The target was a DUF7832 domain-containing protein from Methylococcaceae.

Target sequence: MSYDQGYWHTDECSKQGLPEENAATHIAVYVLWCIKRNFLSDEMEQLDPEALRQVRGGQLSAAQYFENSMDWKFGEWCLNDAGNQFTLAYYDNYLADIYQYFPSIVYGKWSELDANSVTEFLDSKYLDFTQGKFRKKKPWWRFW

Starting nanobody (VHH), numbered sequentially along the chain: EVQLVESGGGLVQAGGSLRLSCVASGITIEVSAIAWYRQPPGNERDWVATIIGGLTDYADSVKGRFTVSRDNAKNTLYLQMNSLEPEDTATYYCWDHDREIWGQGTLVTVSS

Co-folded model of the target and the binder:
């Protein structure tokens, strides 16, 4: 199950006259946060460990990592259990929150954004989650 | 294996101070969501404080008196408790939210 993909946003990004690589900026910021929190799955940690080390060292942007190593696809296979429990509960709200509080990252240029402000905001949302302020969602294949 | 080990509990007079430690192994506290809870005698565990990244939050009953901090080099979480009241008497526990792991607890007794 995919939470989001850069490919889902290229048409709307292009309609606004923006470069297609900007279609995934908001996803890459979320992925950066997951990397900072050690939320990647074991499989994802092993997929491209050199690129991941470079993201952690600051030599590679999370935007490049998301495009090149994650194939612009963000889904449940990317995260460990803690990451998925939060992301299933929150990610729909993340899209609304970035439109409201961080409109510059919506189709924004990676080199011009303040990623730290968004990752600090995500830390605050995770804090709320740990205190039971979000309803956990079941995956759609578990409704019965 | 993930372990959390609390220490620093003991007997203290009302108005006094005490500093608890939680030493972690098998996890990195810098990137973890870690909380302090307490269990008063004969009662359920109550949330005290949580730290995630640079953010801290506290129960209303301890705001202004308790402070959470950590030493990343020692992989240790601290709870500084000031202006202690008899109602603070409890066994204090670390909790790692991400792995749902409890420590074994350390007893704090505040005498009047």
């Amino acid at each position: 199950m995919s939470y989001d993909q850069g490919y889902w946003h290229t048409d709307e990004c292009s309609k606004q006259g923006l470069p297609e690589e900007n279609a995934a900026t908001h996803i890459a910021v979320y992925v950066l946060w997951c990397i900072k929190r050690n939320f990647l799955s074991d499989e994802m940690e092993q997929l491209d460990p050199e690129a991941l080390r470079q993201v952690r060292g600051g030599q590679l942007s999370a935007a490049q990592y998301f495009e090149n190593s994650m194939d612009w696809k963000f889904g449940e296979w990317c995260l460990n259990d803690a990451g998925n429990q939060f992301t299933l509960a929150y990610y729909d709200n993340y899209l609304a929150d970035i439109y409201q509080y961080f409109p510059s990252i919506v189709y924004g240029k990676w080199s011009e954004l303040d990623a730290n402000s968004v990752t600090e905001f995500l830390d605050s949302k995770y804090l709320d989650f740990t205190q039971g302020k979000f309803r956990k969602k079941k995956p759609w294949w578990r409704f019965w | 294996e993930v372990q959390l080990v609390e220490s620093g509990g003991g007997l203290v007079q009302a108005g006094g101070s005490l500093r608890l430690s939680c030493v972690a192994s098998g996890i990195t506290i810098e990137v973890s969501a870690i909380a302090w809870y307490r269990q008063p005698p004969g009662n359920e565990r109550d949330w005290v404080a949580t730290i995630i990244g640079g953010l801290t939050d506290y129960a209303d009953s301890v705001k202004g008196r308790f402070t959470v901090s950590r030493d990343n080099a020692k992989n240790t979480l601290y709870l500084q408790m000031n202006s202690l009241e008899p109602e603070d008497t409890a066994t204090y526990y670390c909790w790692d939210h991400d792995r749902e792991i409890w420590g074994q607890g350390t007893l704090v007794t505040v005498s009047s």

All structures and binding outcomes described here were computed, not measured.

The first design put phenylalanine in place of Asp98, a residue in the binder's CDR3 loop that rested against the target's Ala82 and Tyr126 and formed a hydrogen bond with that tyrosine. It was predicted to bind far more weakly than the starting nanobody, which remained the running best. The variant could not be placed on the target with confidence, so its contacts were unknown. Phenylalanine is bulkier than aspartate and has no polar group, so crowding and the loss of the hydrogen bond were both plausible causes.

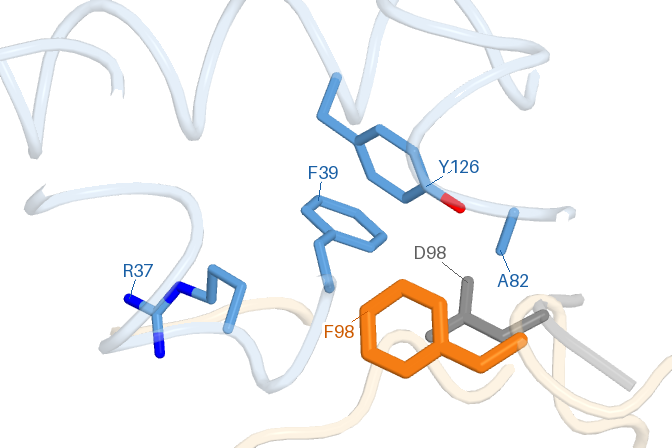
Phenylalanine in place of Asp98 near the target's Arg37, Phe39, Ala82 and Tyr126, with the old side chain in gray, the new one in orange and target residues in blue. Dashes in these pictures mark polar contacts in a single prediction; a bond that most other predictions lack is treated as absent in the text.

In CDR1, glycine was tried in place of Ala33, whose methyl group lay against the target's Tyr126. The edit was computed to be strongly unfavorable, and no reliable model of the complex emerged. Glycine removes the methyl group and gives the backbone more freedom, so the binder may have lost both a snug contact with the tyrosine and some local rigidity.

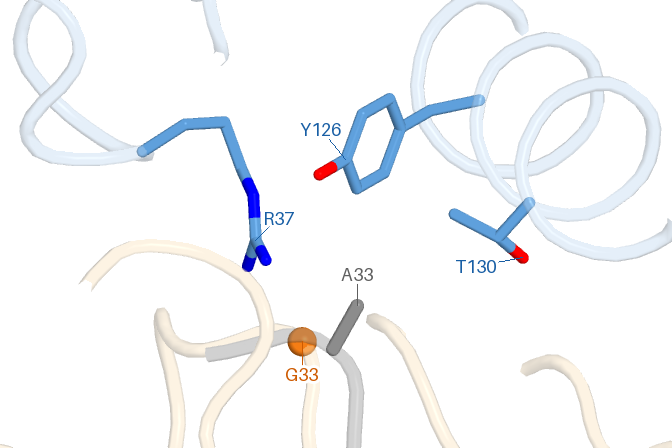
Glycine in place of Ala33, with the target's Arg37, Tyr126 and Thr130.

The next design had valine in place of Ile52, a CDR2 residue that packed against Asp123, Tyr126 and Leu127 on a helix of the target. This design was predicted to bind more tightly and became the running best. Valine touched the same residues as isoleucine, so the contacts alone did not explain the gain. Both side chains are hydrophobic and branch close to the backbone, but valine is one carbon smaller and perhaps fitted against the helix with less strain.

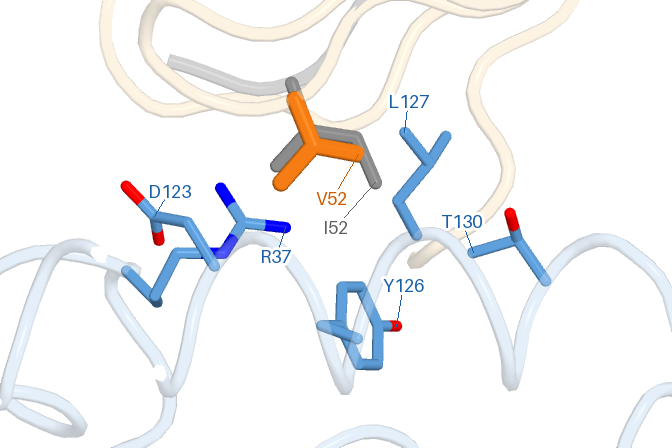
Valine in place of Ile52, with the target's Asp123, Tyr126 and Leu127 among the residues shown.

With Val52 carried forward, serine was introduced in place of Gly54, a CDR2 residue that had no consistent contact with the target. Predicted binding was essentially unchanged, and the running best kept its glycine. Serine made no lasting contact either. The position apparently lay far enough from the target for a small polar side chain to make little difference.

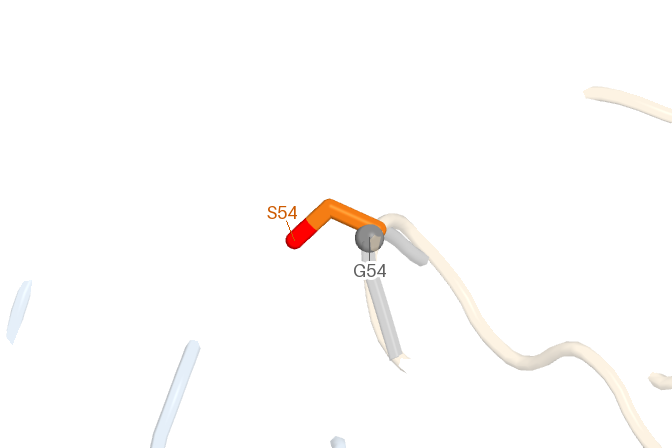
Serine in place of Gly54, with no target residue near enough to be shown.

Proline in place of Val31 altered CDR1. In the running best, this valine touched the target's Lys36 and Asn38, and its backbone formed a hydrogen bond with the target's Arg37. The edit was predicted to strengthen binding, and Pro31 joined Val52 in the new running best. Proline kept the backbone hydrogen bond and the contact with Asn38, but leaned on Arg37 instead of Lys36. Next door, the binder's Glu30 gained a salt bridge with Arg37. Because the proline ring restricts the backbone, it may have held the loop in a shape that presented the glutamate to the arginine.

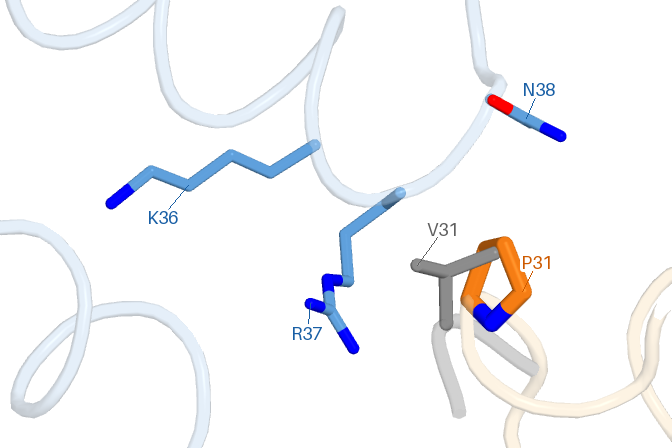
Proline in place of Val31, beside the target's Lys36, Arg37 and Asn38.

Another design placed asparagine where the binder had Asp98, which still touched the target's Ala82 and Tyr126 and was hydrogen-bonded to the latter. It was predicted to bind more weakly than the running best and was set aside. Asparagine kept both the packing and the hydrogen bond with Tyr126 and added a hydrogen bond to the backbone of the target's Arg37, but it lost touch with Ala82. The amide is nearly the same size as the carboxylate, which suggested that the negative charge, or the exact seating of the side chain, mattered more than an additional hydrogen bond.

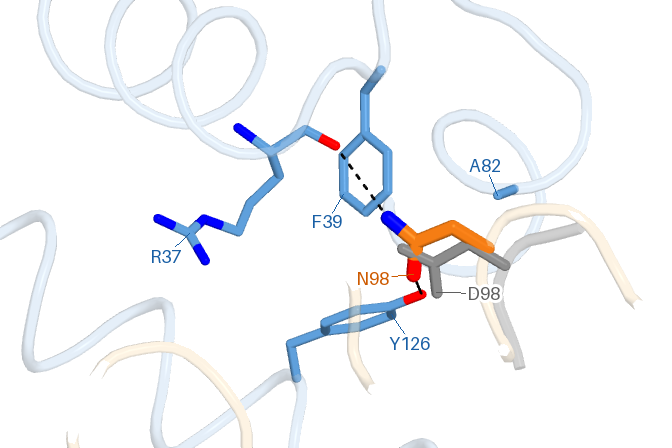
Asparagine in place of Asp98, with the target's Arg37, Phe39, Ala82 and Tyr126.

Phenylalanine was then tried in place of Val52, the CDR2 residue lying against the target's Asp123, Tyr126 and Leu127. The change was computed to be highly unfavorable and was not kept. The ring retained those contacts and also reached the target's Trp33 and Arg37, while the binder's Leu55 came to touch the target's Leu127. However, the binder's Pro31 lost its backbone hydrogen bond to Arg37, and its Asp57 no longer packed against Leu127. The larger side chain probably pushed the neighboring parts of the binder out of position. With valine ahead of both isoleucine and phenylalanine, this site seemed to have room for only a compact group.

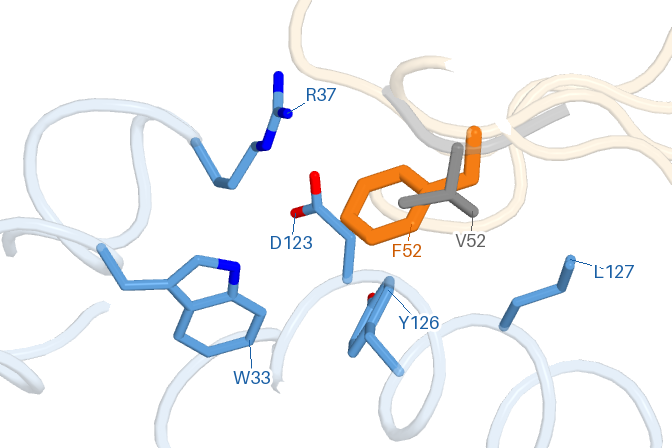
Phenylalanine in place of Val52, with the target's Trp33, Arg37, Asp123, Tyr126 and Leu127.

Further along CDR2 came asparagine in place of Leu55, which rested on the target's Asp123 and Ser124. This edit was predicted to weaken binding greatly, so leucine stayed. Asparagine touched the same residues, leaving no obvious explanation in the contacts. One possibility was that leucine covered this stretch of helix cheaply, whereas the amide had to shed water and gained no hydrogen bond to the target in return. Polar neighbors did not necessarily call for a polar side chain.

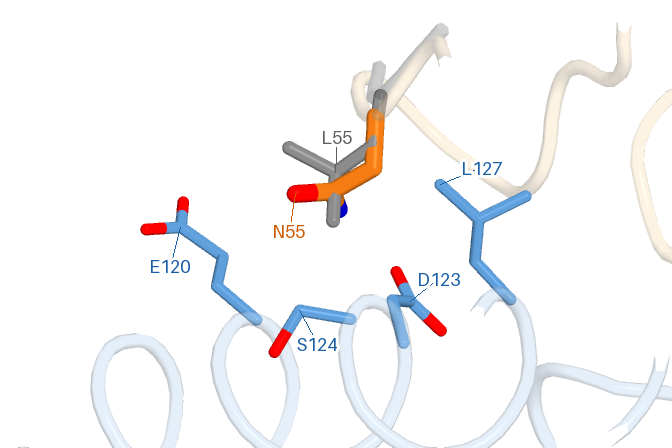
Asparagine in place of Leu55, with the target's Glu120, Asp123, Ser124 and Leu127.

The following design carried leucine in place of Pro31. The proline packed against the target's Arg37 and Asn38, with a backbone hydrogen bond to the arginine. Weaker binding was predicted, and the running best stood. Leucine preserved the hydrogen bond and the contact with Asn38, and the binder's His97 picked up a contact with the target's Phe129. However, the packing against Arg37 disappeared, as did the salt bridge from the binder's Glu30. This largely reversed what had happened when proline was introduced, supporting the idea that its ring organized CDR1 around the arginine.

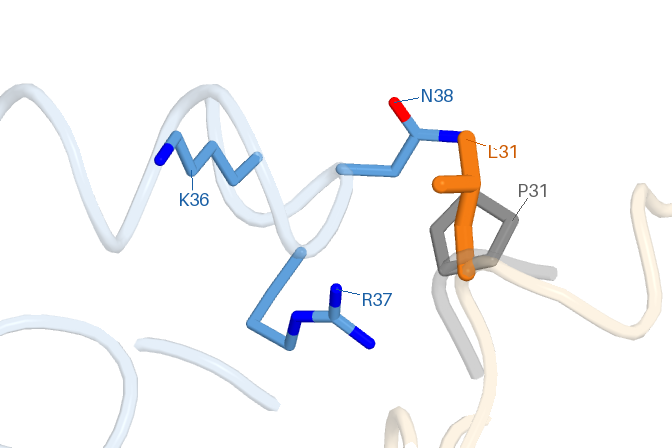
Leucine in place of Pro31, beside the target's Lys36, Arg37 and Asn38.

Histidine in place of Ala33 changed the CDR1 side chain that sat against the target's Tyr126. The design was predicted to bind much more weakly and was dropped. Its position on the target was too uncertain for contacts to be assigned, but an imidazole ring may simply have been too large for the space. Since glycine had also fared badly, the site appeared to be closely matched to a methyl group.

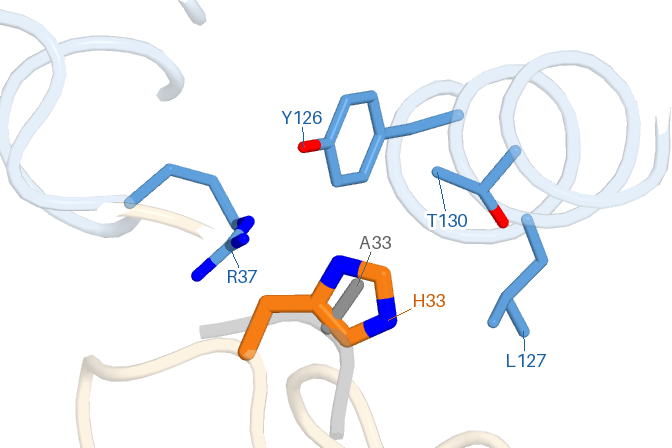
Histidine in place of Ala33, with the target's Arg37, Tyr126, Leu127 and Thr130.

Elsewhere in CDR1, proline was put in place of Glu30, the salt-bridge partner of the target's Arg37. The computed effect was very unfavorable, so the glutamate was retained. No dependable binding arrangement was found. Proline could not pair with the arginine, and it also created consecutive prolines at binder positions 30 and 31, which might have distorted the loop. The edit could not separate the loss of charge from the effect on the backbone.

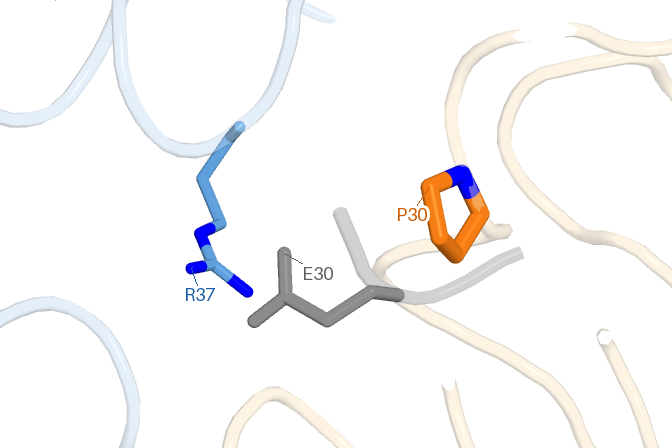
Proline in place of Glu30, overlaid on the earlier design's pose near the target's Arg37.

In CDR3, lysine in place of Glu100 reversed the charge of a residue that only grazed the target's Gln85. The resulting design was predicted to bind more tightly and became the running best, now carrying Pro31, Val52 and Lys100. Lysine likewise just brushed Gln85, so direct contact did not account for the improvement. A longer-range electrostatic effect was possible, since the target sequence is rich in acidic residues, as was a change in how CDR3 settled beside the binder's own Asp96 and Asp98.

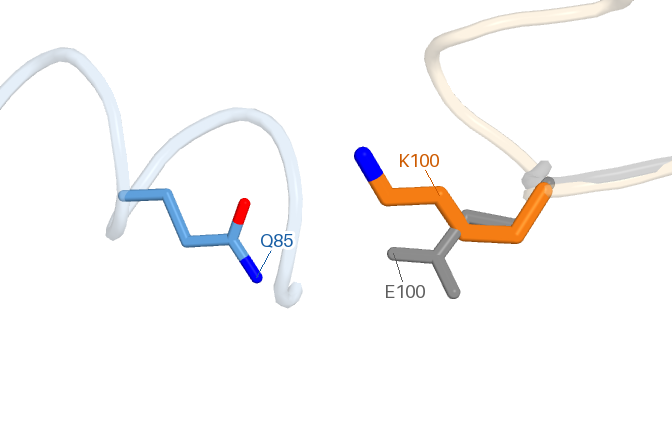
Lysine in place of Glu100, near the target's Gln85.

Leucine in place of Pro31 was tested again, this time alongside Lys100. In this running best, the proline packed against the target's Arg37 and Asn38. The edit was predicted to weaken binding sharply, and proline stayed. Leucine touched Asn38 but once more failed to pack against Arg37. The same loss in both backgrounds pointed to the fit of the proline ring against the arginine, although the contacts did not show why the penalty was larger here.

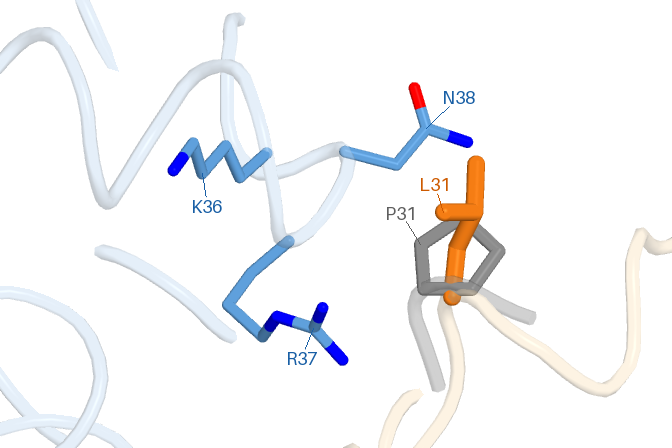
Leucine in place of Pro31 in the Lys100 background, with the target's Lys36, Arg37 and Asn38.

Tryptophan was next put in place of Asp98, which continued to touch the target's Ala82 and to pack against and hydrogen-bond with its Tyr126. Predicted binding was far weaker, and the running best was unchanged. As with phenylalanine, the complex could not be modeled convincingly. The indole was probably too bulky for the site, and it offered no substitute for the charged carboxylate.

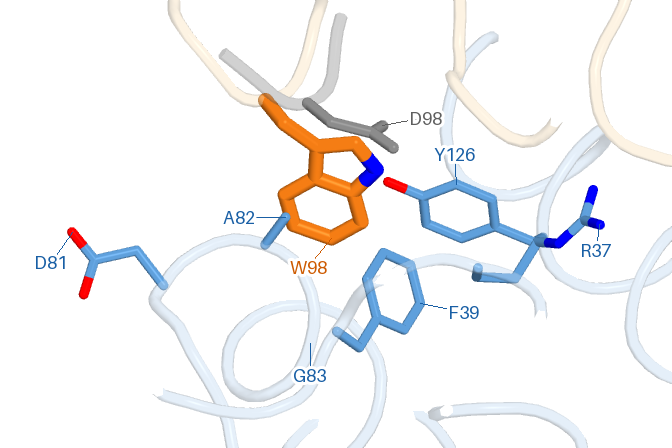
Tryptophan in place of Asp98, overlaid on the earlier design's pose near target residues including Arg37, Phe39, Ala82 and Tyr126.

Serine in place of Asp98 brought a small hydroxyl side chain to the same spot beside the target's Ala82 and Tyr126. This edit was computed to be strongly unfavorable as well, gave no trustworthy placement on the target, and was not adopted. Excess bulk could not be the cause here, and serine may instead have been too short to reach the tyrosine. Every replacement tried had removed the negative charge, and the one closest in shape, asparagine, had cost the least. Together they suggested that both the charge and the length of aspartate suited this position.

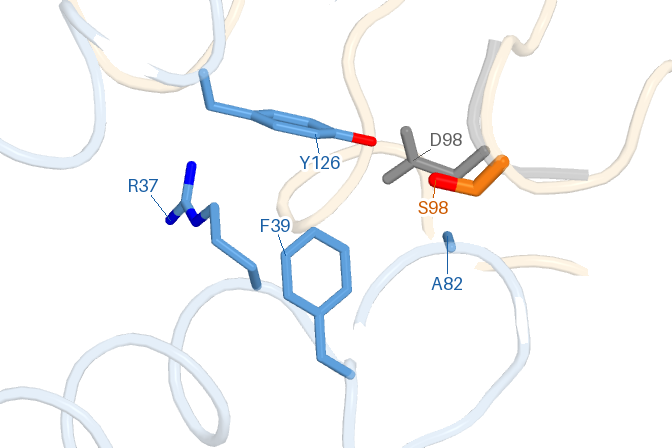
Serine in place of Asp98, overlaid on the earlier design's pose with the target's Arg37, Phe39, Ala82 and Tyr126.

The best design overall had proline in place of Val31, valine in place of Ile52 and lysine in place of Glu100. It was predicted to bind far more tightly than the starting nanobody, and its interface was modeled with confidence.

Final sequence: EVQLVESGGGLVQAGGSLRLSCVASGITIEPSAIAWYRQPPGNERDWVATIVGGLTDYADSVKGRFTVSRDNAKNTLYLQMNSLEPEDTATYYCWDHDRKIWGQGTLVTVSS

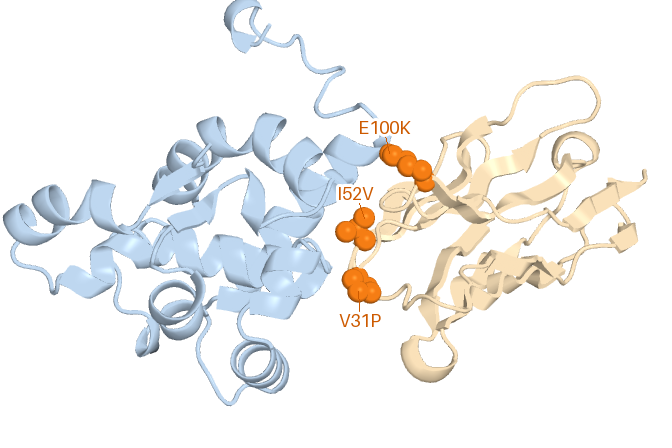
The whole final complex, with the target in pale blue, the binder in pale orange and the side chains that differ from the start as orange spheres.

The predictions favored a binder fitted closely around the target's Tyr126 and the helix that carries it. On the binder, this meant a methyl group at position 33, a compact hydrophobic side chain at 52, leucine rather than a polar amide at 55, and aspartate at 98 to hydrogen-bond with the tyrosine. At the target's Arg37 and Asn38, they favored the binder's Pro31, with Glu30 beside it to pair with the arginine. Lysine was preferred to glutamate at peripheral position 100, while glycine and serine served about equally at 54.

Other binder residues completed the modeled interface but were never varied. His97 hydrogen-bonded with the target's Tyr126 and touched Thr130, Thr50 and Asp57 lay against Leu127, Trp47 and Thr50 engaged Gln131, and Asp57 formed a salt bridge with Lys133. The edits to avoid, according to the predictions, were rings at binder positions 33, 52 and 98, glycine at 33, proline at 30, leucine at 31, asparagine at 55, and any of the tested departures from the carboxylate at 98.